Antibody variants against a CENP-V/GFA domain-containing protein

The target is a CENP-V/GFA domain-containing protein from Gammaproteobacteria: MLKGQCLCGEVAYQYDGELTEVAICHCSQCRRAQGTPFVTNAPVNMDQLTFLSGEHLLKDYFATENKRRVFCSNCGSPIFSQRMDKLDTVRLRLGTFTTPISHTPDYHIYHSDRVEWFDCVAGIPTYAEGNPE

The starting antibody Fv, numbered sequentially along each chain, is: VH: QVQLVQSGAEVKKPGSSVKVSCKASGYNFNSRSISWVRQAPGQGLEWIGGIYPGSGYTNYNAKFQGRVTITVDKSTTTAYMELSSLRSEDTAVYFCARGRHVGFPGGMDVWGQGTTVTVSS VL: DIQMTQSPSSLSASVGDRVTITCKASQSIDFYLAWYQQKPGKAPKFLIYAAKYRASGVPDRFSGSGSGTDFTLTISSLQPEDFATYFCQQHDELPLTFGQGTKLEIK

Here is the predicted structure of the unmutated complex.
């Protein structure tokens, strides 16, 4: 049983299944949509997804006509995206999970669009909490 | 096979109440909204309200606010619409319908067969 | 409330004809428009969502287009089973509202 929520907690969901794959997307639309250098997402069957609260707060954005990007209208957290020609599947944003994420990423897509430093972050200083400065 | 099966026709007196049921099968009841829509004889379609079964959150058309209550029973995967203080102009066929996608009610992809409610003295 | 106005109110056509039905919203509804087909004594049948996507099992001869306030349903080659009443419906904001309907009759 997987659970997740938006930043403000008003949108909460559960997924009654297991992740079968996890993608890392580097495309510019995903980066801009989430304000991150890449996005992790996983396809899930919509019939196994239940919103426990806040379903009425979900709002769509169409950067292209083919895909809706769905977010919490109260706090802005991206929750999932969905192809409009494949409505039985949604791609959940792994950053919204409140249960542990044990499935490692399986592949990159649009890897040629990745930020230049993506491969270069090994060995930089690591702090268990905030920077002690 | 996704189905919405509604309760049978009702004849009611003005001032009374009616409660129509909508039994859902063939899908995860909690994954999609249920809306109620009515159609008076020879007229178009009017949205009454809807419910998200997972959360129990309801939305009502202001025209019916105060007279309509929409509920669900998750254990029987059944939605209900109760309309009170009936008038003759409430005579219509009442439909339940499932929302196509998660979030705002959206389009309605599966419809029940309709329940005729007749209000007459 | 968002008013949805359909044109024409009724239409006569022959099998094989191309027909066009329009739907106008009183304010922008972006792409949040659905089309339904209803035959006498039956529940509406879902045809088109998000202005242009065909619902599962809907024949290719049905197509939708438009955004903002002006929308069109086109049937490219009428079949005998297509004679019905067609409704548009906005799902941009509550209350959800429907057009008044367009009755398509056999000529």
């Amino acid at each position: 049983m997987l659970k997740g929520q938006c930043l403000c907690g008003e949108v909460a969901y559960q997924y009654d299944g297991e992740l079968t794959e996890v993608a890392i997307c580097h495309c510019s639309q995903c980066r801009r949509a989430q304000g991150t250098p890449f996005v992790t997402n996983a396809p899930v069957n919509m019939d196994q997804l239940t919103f426990l609260s806040g379903e009425h707060l979900l709002k769509d954005y169409f950067a292209t006509e083919n895909k809706r990007r769905v977010f919490c209208s109260n706090c802005g957290s991206p929750i999932f995206s969905q192809r409009m020609d494949k409505l039985d599947t949604v791609r959940l944003r792994l950053g919204t999970f409140t249960t542990p994420i044990s499935h490692t990423p399986d592949y990159h897509i649009y890897h040629s669009d990745r930020v230049e430093w993506f491969d270069c972050v090994a060995g930089i200083p690591t702090y268990a909490e905030g920077n002690p400065e | 096979q996704v189905q919405l099966v509604q309760s049978g026709a009702e004849v009611k007196k003005p001032g009374s109440s009616v409660k129509v049921s909508c039994k859902a099968s063939g899908y995860n009841f909690n994954s999609r909204s249920i809306s109620w829509v009515r159609q008076a004889p020879g007229q178009g379609l009017e949205w009454i309200g809807g419910i998200y079964p997972g959360s129990g959150y309801t939305n009502y058309n202001a025209k019916f606010q105060g007279r309509v209550t929409i509920t669900v029973d998750k254990s029987t995967t059944t939605a209900y619409m109760e309309l009170s203080s009936l008038r003759s102009e409430d005579t219509a066929v009442y439909f339940c319908a499932r929302g196509r996608h998660v979030g705002f009610p959206g389009g309605m992809d599966v419809w029940g067969q309709g329940t005729t409610v007749t209000v007459s003295s | 409330d968002i008013q949805m106005t359909q044109s024409p109110s009724s239409l006569s056509a022959s099998v094989g004809d191309r027909v066009t039905i329009t739907c106008k919203a009183s304010q922008s509804i972006d792409f949040y428009l659905a089309w339904y087909q209803q035959k006498p004594g039956k529940a509406p049948k879902f045809l088109i969502y998000a202005a242009k996507y065909r619902a599962s099992g809907v024949p290719d001869r049905f197509s939708g287009s438009g955004s903002g306030t002006d929308f069109t349903l086109t049937i490219s080659s009428l079949q005998p089973e297509d004679f019905a009443t067609y409704f548009c419906q906005q799902h941009d904001e509550l209350p959800l509202t429907f057009g008044q309907g367009t009755k398509l009759e056999i000529k």

All structures and outcomes here are computed, and none has been checked by experiment.

VL Tyr53, in CDR-L2, hydrogen-bonds to the target's Asn66 and Glu65 backbone and rests against its Met84. Is the Tyr53→Leu variant a stronger or weaker binder than the starting design? Weaker, by prediction. Leucine keeps the Met84 contact but cannot form those hydrogen bonds, and probably covers less surface than the ring.

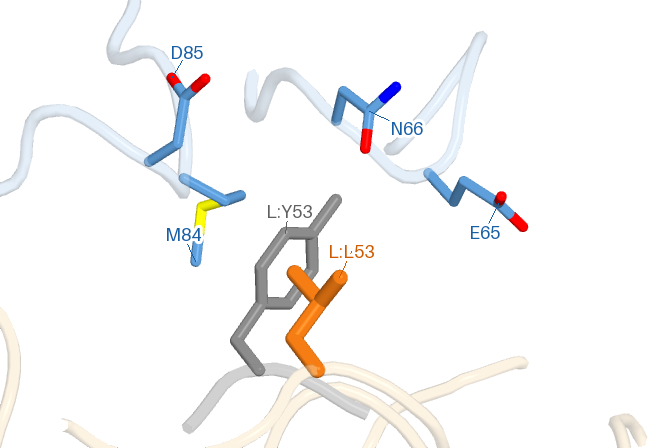
VL Tyr53→Leu, with the old side chain gray, the new one orange, and target Glu65, Asn66 and Met84 blue. Dashes in these pictures mark polar contacts in a single prediction; the text counts only contacts that most of the models share.

VH Arg100, in CDR-H3, lies against target Leu87. What does Arg100→Ser do to the interaction? It tightens the modelled interaction, and this variant becomes the baseline. Serine makes no lasting contact, but VH Val102 trades target Phe51 for Met84 and Leu87, so a smaller residue may let this version of the loop settle better.

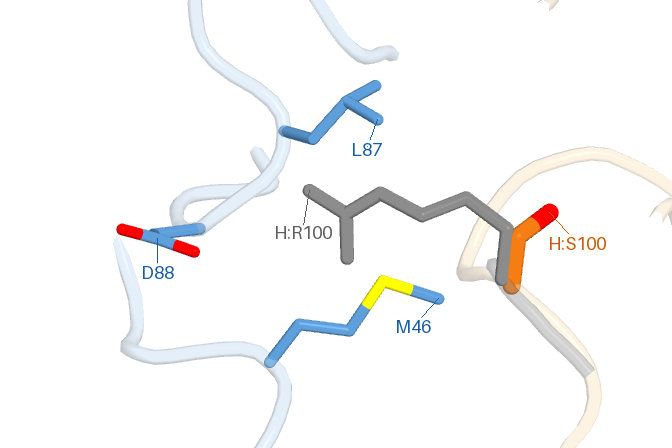
VH Arg100→Ser beside target Met46, Leu87 and Asp88.

VH Gly54 grazes target residues 50–52, VH Val102 touches target Met84 and Leu87, and VL Asp30 has no regular partner. Does VH Gly54→Ile/VH Val102→Trp/VL Asp30→Tyr reduce affinity? Yes, predicted affinity falls sharply. All three new side chains reach the target, but VH Gly103 loses its backbone hydrogen bond to target Asp60. Added bulk may displace CDR-H3, though no single mutation can be blamed.

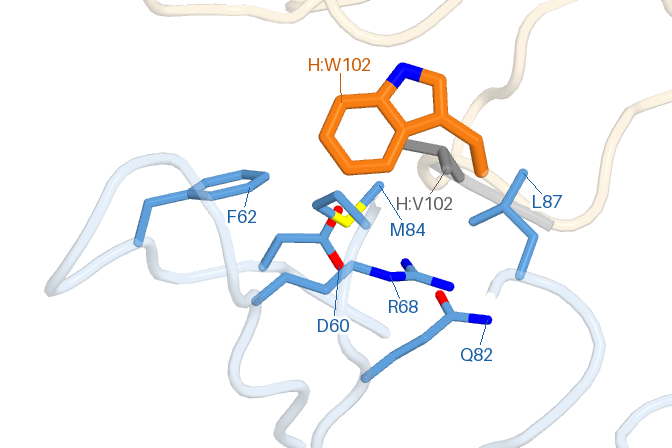
VH Val102→Trp among target Phe62, Arg68, Met84 and Leu87.

VH Pro105, in CDR-H3, has no consistent contact with the target. Does Pro105→Arg bring stronger binding? Yes, computed binding is stronger, and the mutation is kept. Arginine only skims target Leu58, Lys59 and Asp60, but the antibody shifts, bringing VH Asn28 against target Asp47 and VH Arg32 against target Met46. Freeing the backbone from proline may help, as may positive charge near Asp60.

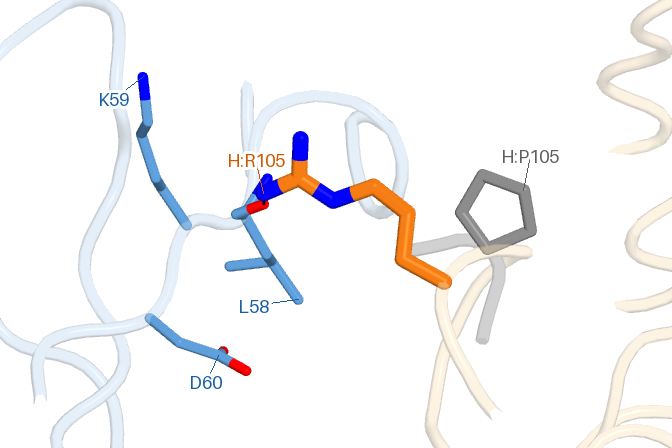
VH Pro105→Arg near target Leu58, Lys59 and Asp60.

VH Ser100 now brushes target Met46 and Leu87. Does reverting it, Ser100→Arg, strengthen the antibody's hold? No, predicted binding gets much weaker, so serine stays. Arginine again leans on Leu87 without a salt bridge, which suggests a cost for bringing an unpaired charge to a hydrophobic surface.

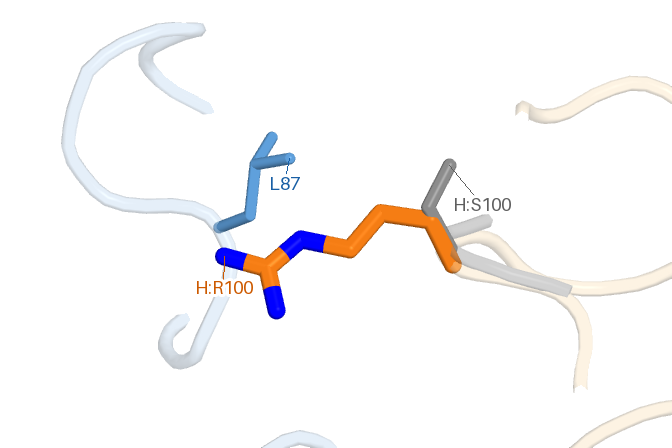
VH Ser100→Arg next to target Leu87.

Its neighbor VH His101 sits against target Arg68 and Leu87. Is His101→Ile tolerated without loss of affinity? Yes, expected affinity is about unchanged, and the baseline keeps histidine. Isoleucine meets the same two residues, so the polar ring appears dispensable.

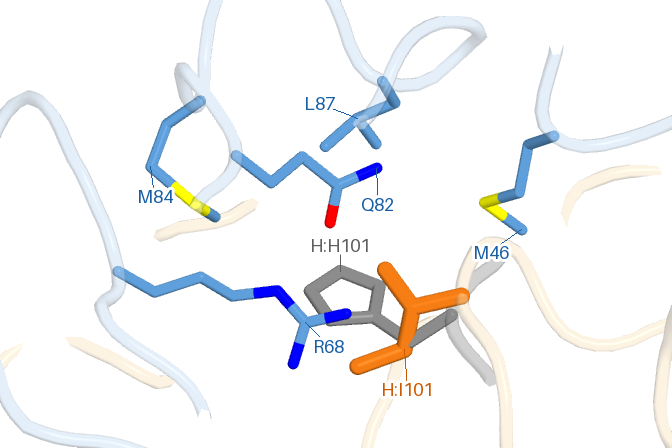
VH His101→Ile with target Arg68, Met84 and Leu87.

VH Ser55, in CDR-H2, hydrogen-bonds to Glu55 in a target helix. Is the Ser55→Met variant a stronger or weaker binder than the baseline? Far weaker, in the prediction. Methionine spreads over target Leu52, Ser53 and Glu55 but has no hydroxyl to offer the carboxylate. The extra packing apparently cannot replace that bond.

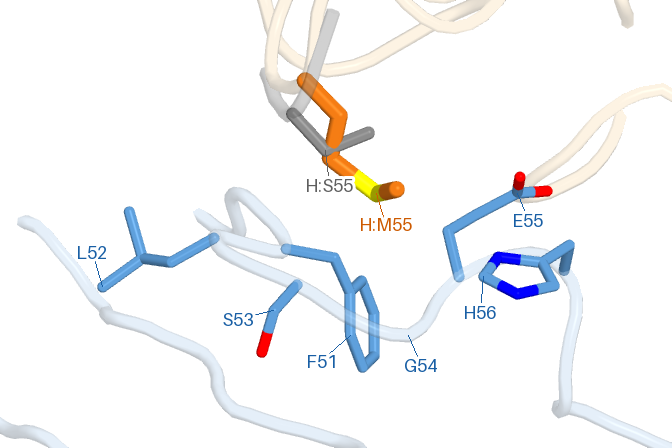
VH Ser55→Met beside target Leu52, Ser53 and Glu55.

VH His101 still touches target Arg68 and Leu87, while target Glu65 has VL Phe31 against it and a salt bridge to VL Lys52. What does VH His101→Ile/VL Phe31→Asn/VL Lys52→Ser do to the interaction? Nothing notable: the modelled interaction holds, and the baseline stands. Isoleucine keeps both partners, asparagine makes only glancing contact, and the salt bridge disappears. A hydrogen bond gained between VL Tyr53 and the Glu65 backbone may compensate.

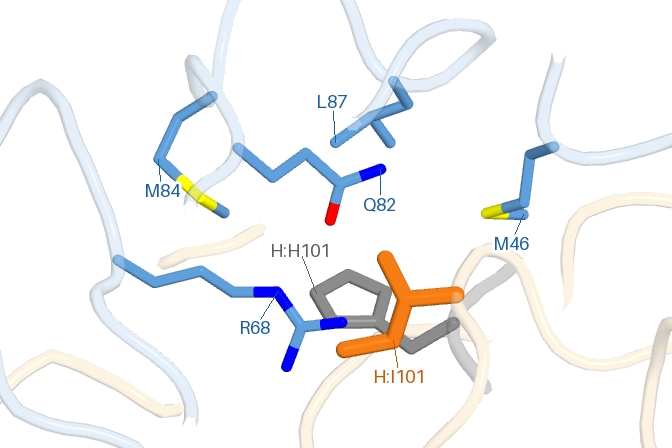
VH His101→Ile amid target Met46, Arg68 and Leu87.

In the current baseline, VL Tyr53 covers Met84 and Asp85 in a target loop. Does Tyr53→Val reduce affinity? Yes, computed affinity drops. Like leucine, valine reaches only Met84. Tyrosine shows no hydrogen bonds in this baseline, so the reach of its ring is the likelier explanation for both losses.

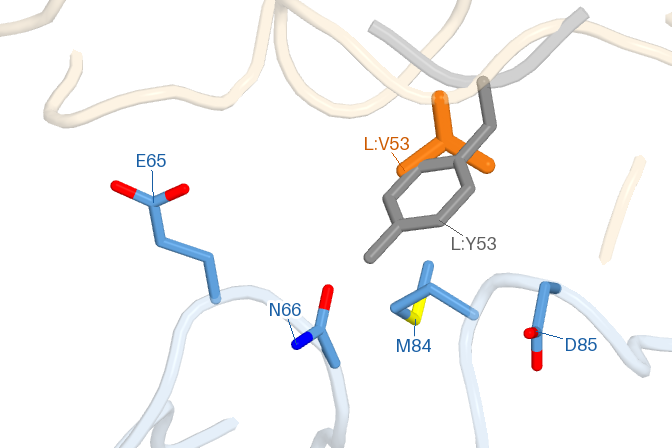
VL Tyr53→Val near target Met84 and Asp85.

VH Asn30, in CDR-H1, just reaches Thr50 on a target strand. Does Asn30→Leu bring stronger binding? No, predicted binding matches the baseline, and asparagine stays. Leucine makes fuller contact with Thr50, but this small patch seems to contribute little.

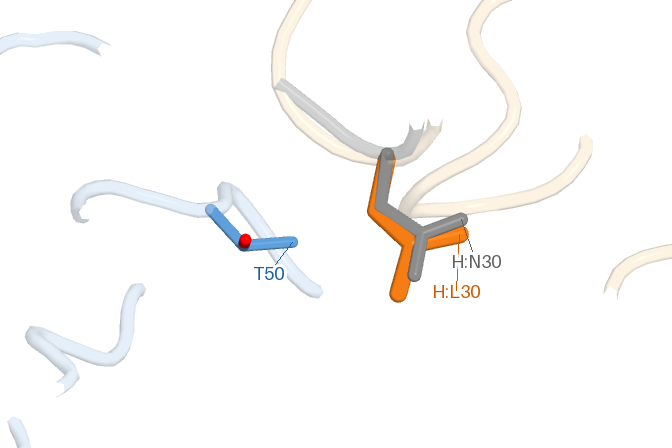
VH Asn30→Leu beside target Thr50.

VH Ser100 lightly touches target Met46 and Leu87, VH His101 meets target Arg68 and Leu87, and VL Asp30, in CDR-L1, remains unpartnered. Does VH Ser100→Arg/VH His101→Ile/VL Asp30→Arg strengthen the antibody's hold? Yes, modelled binding strengthens, and all three mutations enter the baseline.

VL Arg30 forms a salt bridge with target Asp60 and hydrogen-bonds to its backbone, replacing a like charge with a complementary one. VH Ile101 and VH Arg100 both lie against target Leu87, and this time Arg100 also pairs with target Asp88. Alone, Ser100→Arg is strongly unfavorable and His101→Ile neutral, so the gain may come from VL Arg30, from the mutations cooperating, or from both.

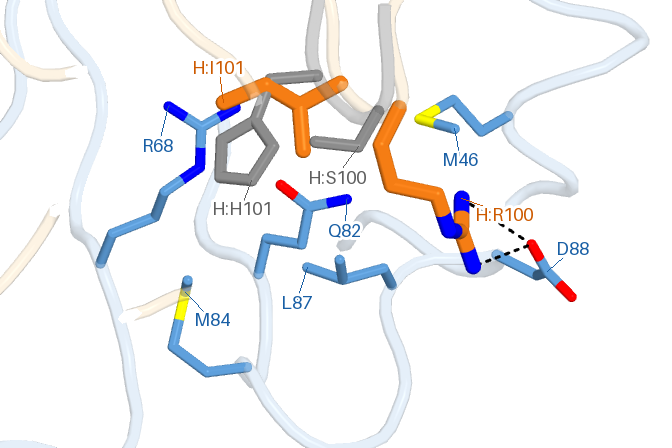
VH Ser100→Arg/His101→Ile with target Arg68, Leu87 and Asp88.

VL Phe31 rests on Phe62 and Glu65 in a target loop. Is Phe31→Tyr tolerated without loss of affinity? Yes, predicted affinity holds level, and the baseline is unchanged. Tyrosine keeps both contacts, and although a few others come and go elsewhere, its hydroxyl seems to add nothing.

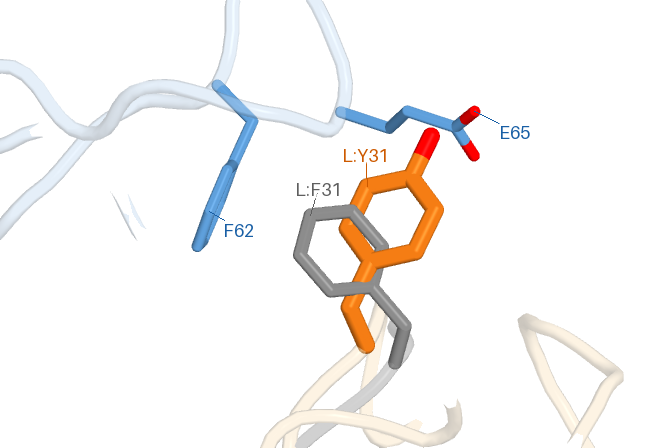
VL Phe31→Tyr beside target Phe62 and Glu65.

VL Phe31→Trp replaces the same ring, on target Phe62 and Glu65, with a larger one. Is this variant a stronger or weaker binder? Neither: it is computed to be about on par, so phenylalanine stays. Tryptophan touches the same pair, suggesting a site with room to spare.

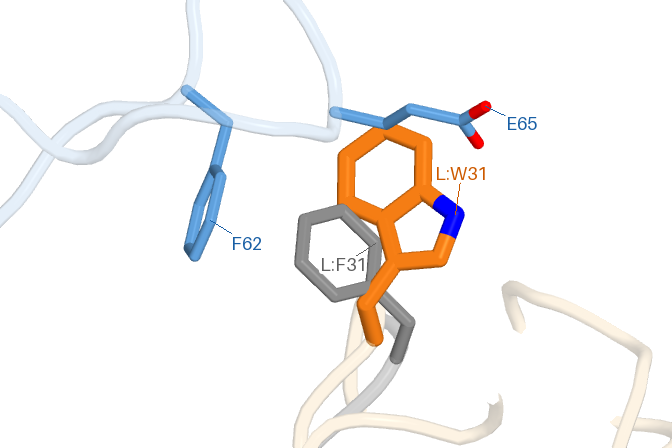
VL Phe31→Trp beside target Phe62 and Glu65.

VH Val102 now nestles against target Met46 and Phe51. What does Val102→Ile do to the interaction? Very little in the prediction, and valine remains. Isoleucine keeps both contacts and adds target Phe80, so this hydrophobic patch seems to accept an extra carbon without rewarding it.

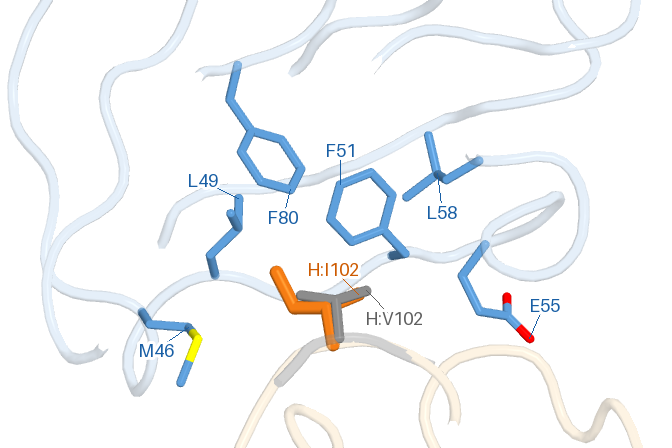
VH Val102→Ile among target Met46, Phe51 and Phe80.

VH Tyr52 lies against target Phe51 and Glu55 and hydrogen-bonds to the Phe51 backbone. VH Gly54 skirts target residues 50–52, and VL Tyr53 covers target Met84 and Asp85. Does VH Tyr52→Val/VH Gly54→Phe/VL Tyr53→Asn reduce affinity? Yes, expected affinity falls steeply. The new phenylalanine gains target Thr50 and Leu52, but valine loses Phe51, asparagine scarcely reaches its loop, and VH Ser55 loses its bond to target Glu55. Any of these changes could contribute.

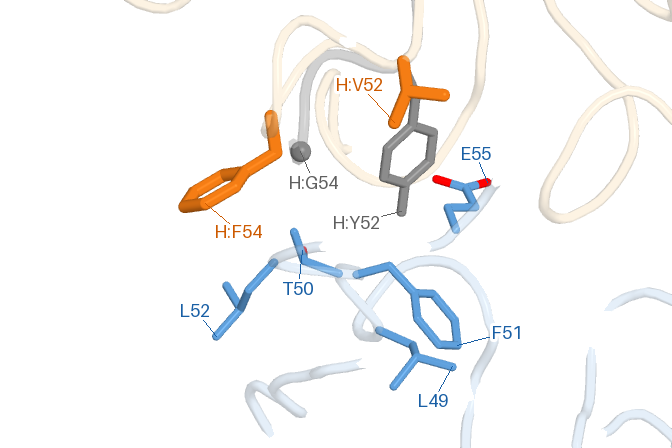
VH Tyr52→Val/Gly54→Phe along target Thr50, Phe51, Leu52 and Glu55.

The best design carries VH His101→Ile/VH Pro105→Arg/VL Asp30→Arg, with VH Arg100 as at the start. It is predicted to bind far better than the starting antibody, with a confidently modelled interface: VH: QVQLVQSGAEVKKPGSSVKVSCKASGYNFNSRSISWVRQAPGQGLEWIGGIYPGSGYTNYNAKFQGRVTITVDKSTTTAYMELSSLRSEDTAVYFCARGRIVGFRGGMDVWGQGTTVTVSS VL: DIQMTQSPSSLSASVGDRVTITCKASQSIRFYLAWYQQKPGKAPKFLIYAAKYRASGVPDRFSGSGSGTDFTLTISSLQPEDFATYFCQQHDELPLTFGQGTKLEIK

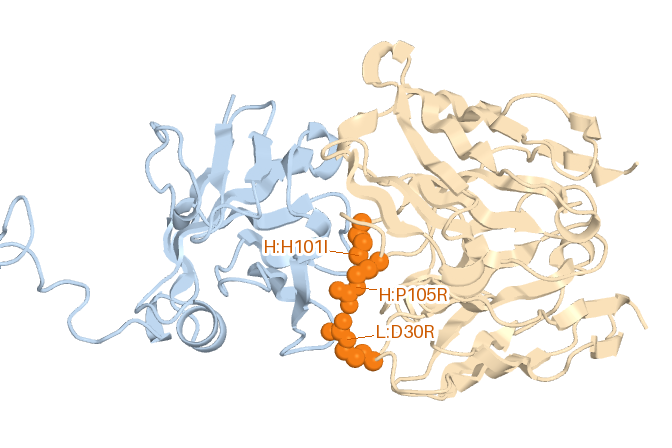
The final complex, with the target pale blue, the binder pale orange, and side chains that differ from the start as orange spheres.

The predictions favor a binder that gives this target's acidic residues suitable partners: VL Arg30 for Asp60, the small hydroxyl of VH Ser55 for Glu55, and VH Arg100 for Asp88. That last arginine is favored only in company with VH Ile101 and VL Arg30; without that pair, serine does better. Arginine also beats proline at VH 105, despite little direct contact.

For packing, they favor tyrosine at VL 53 over target Met84 and Asp85, probably tyrosine at VH 52 against target Phe51, and modest branched side chains at VH 101 and 102 against target Leu87, Met46 and Phe51. VH 30 and VL 31 are permissive. The predictions argue against shrinking VL Tyr53, trading the VH Ser55 hydrogen bond for hydrophobic bulk and, less certainly because they appear only in combinations, placing large residues at VH 54 or tryptophan at VH 102.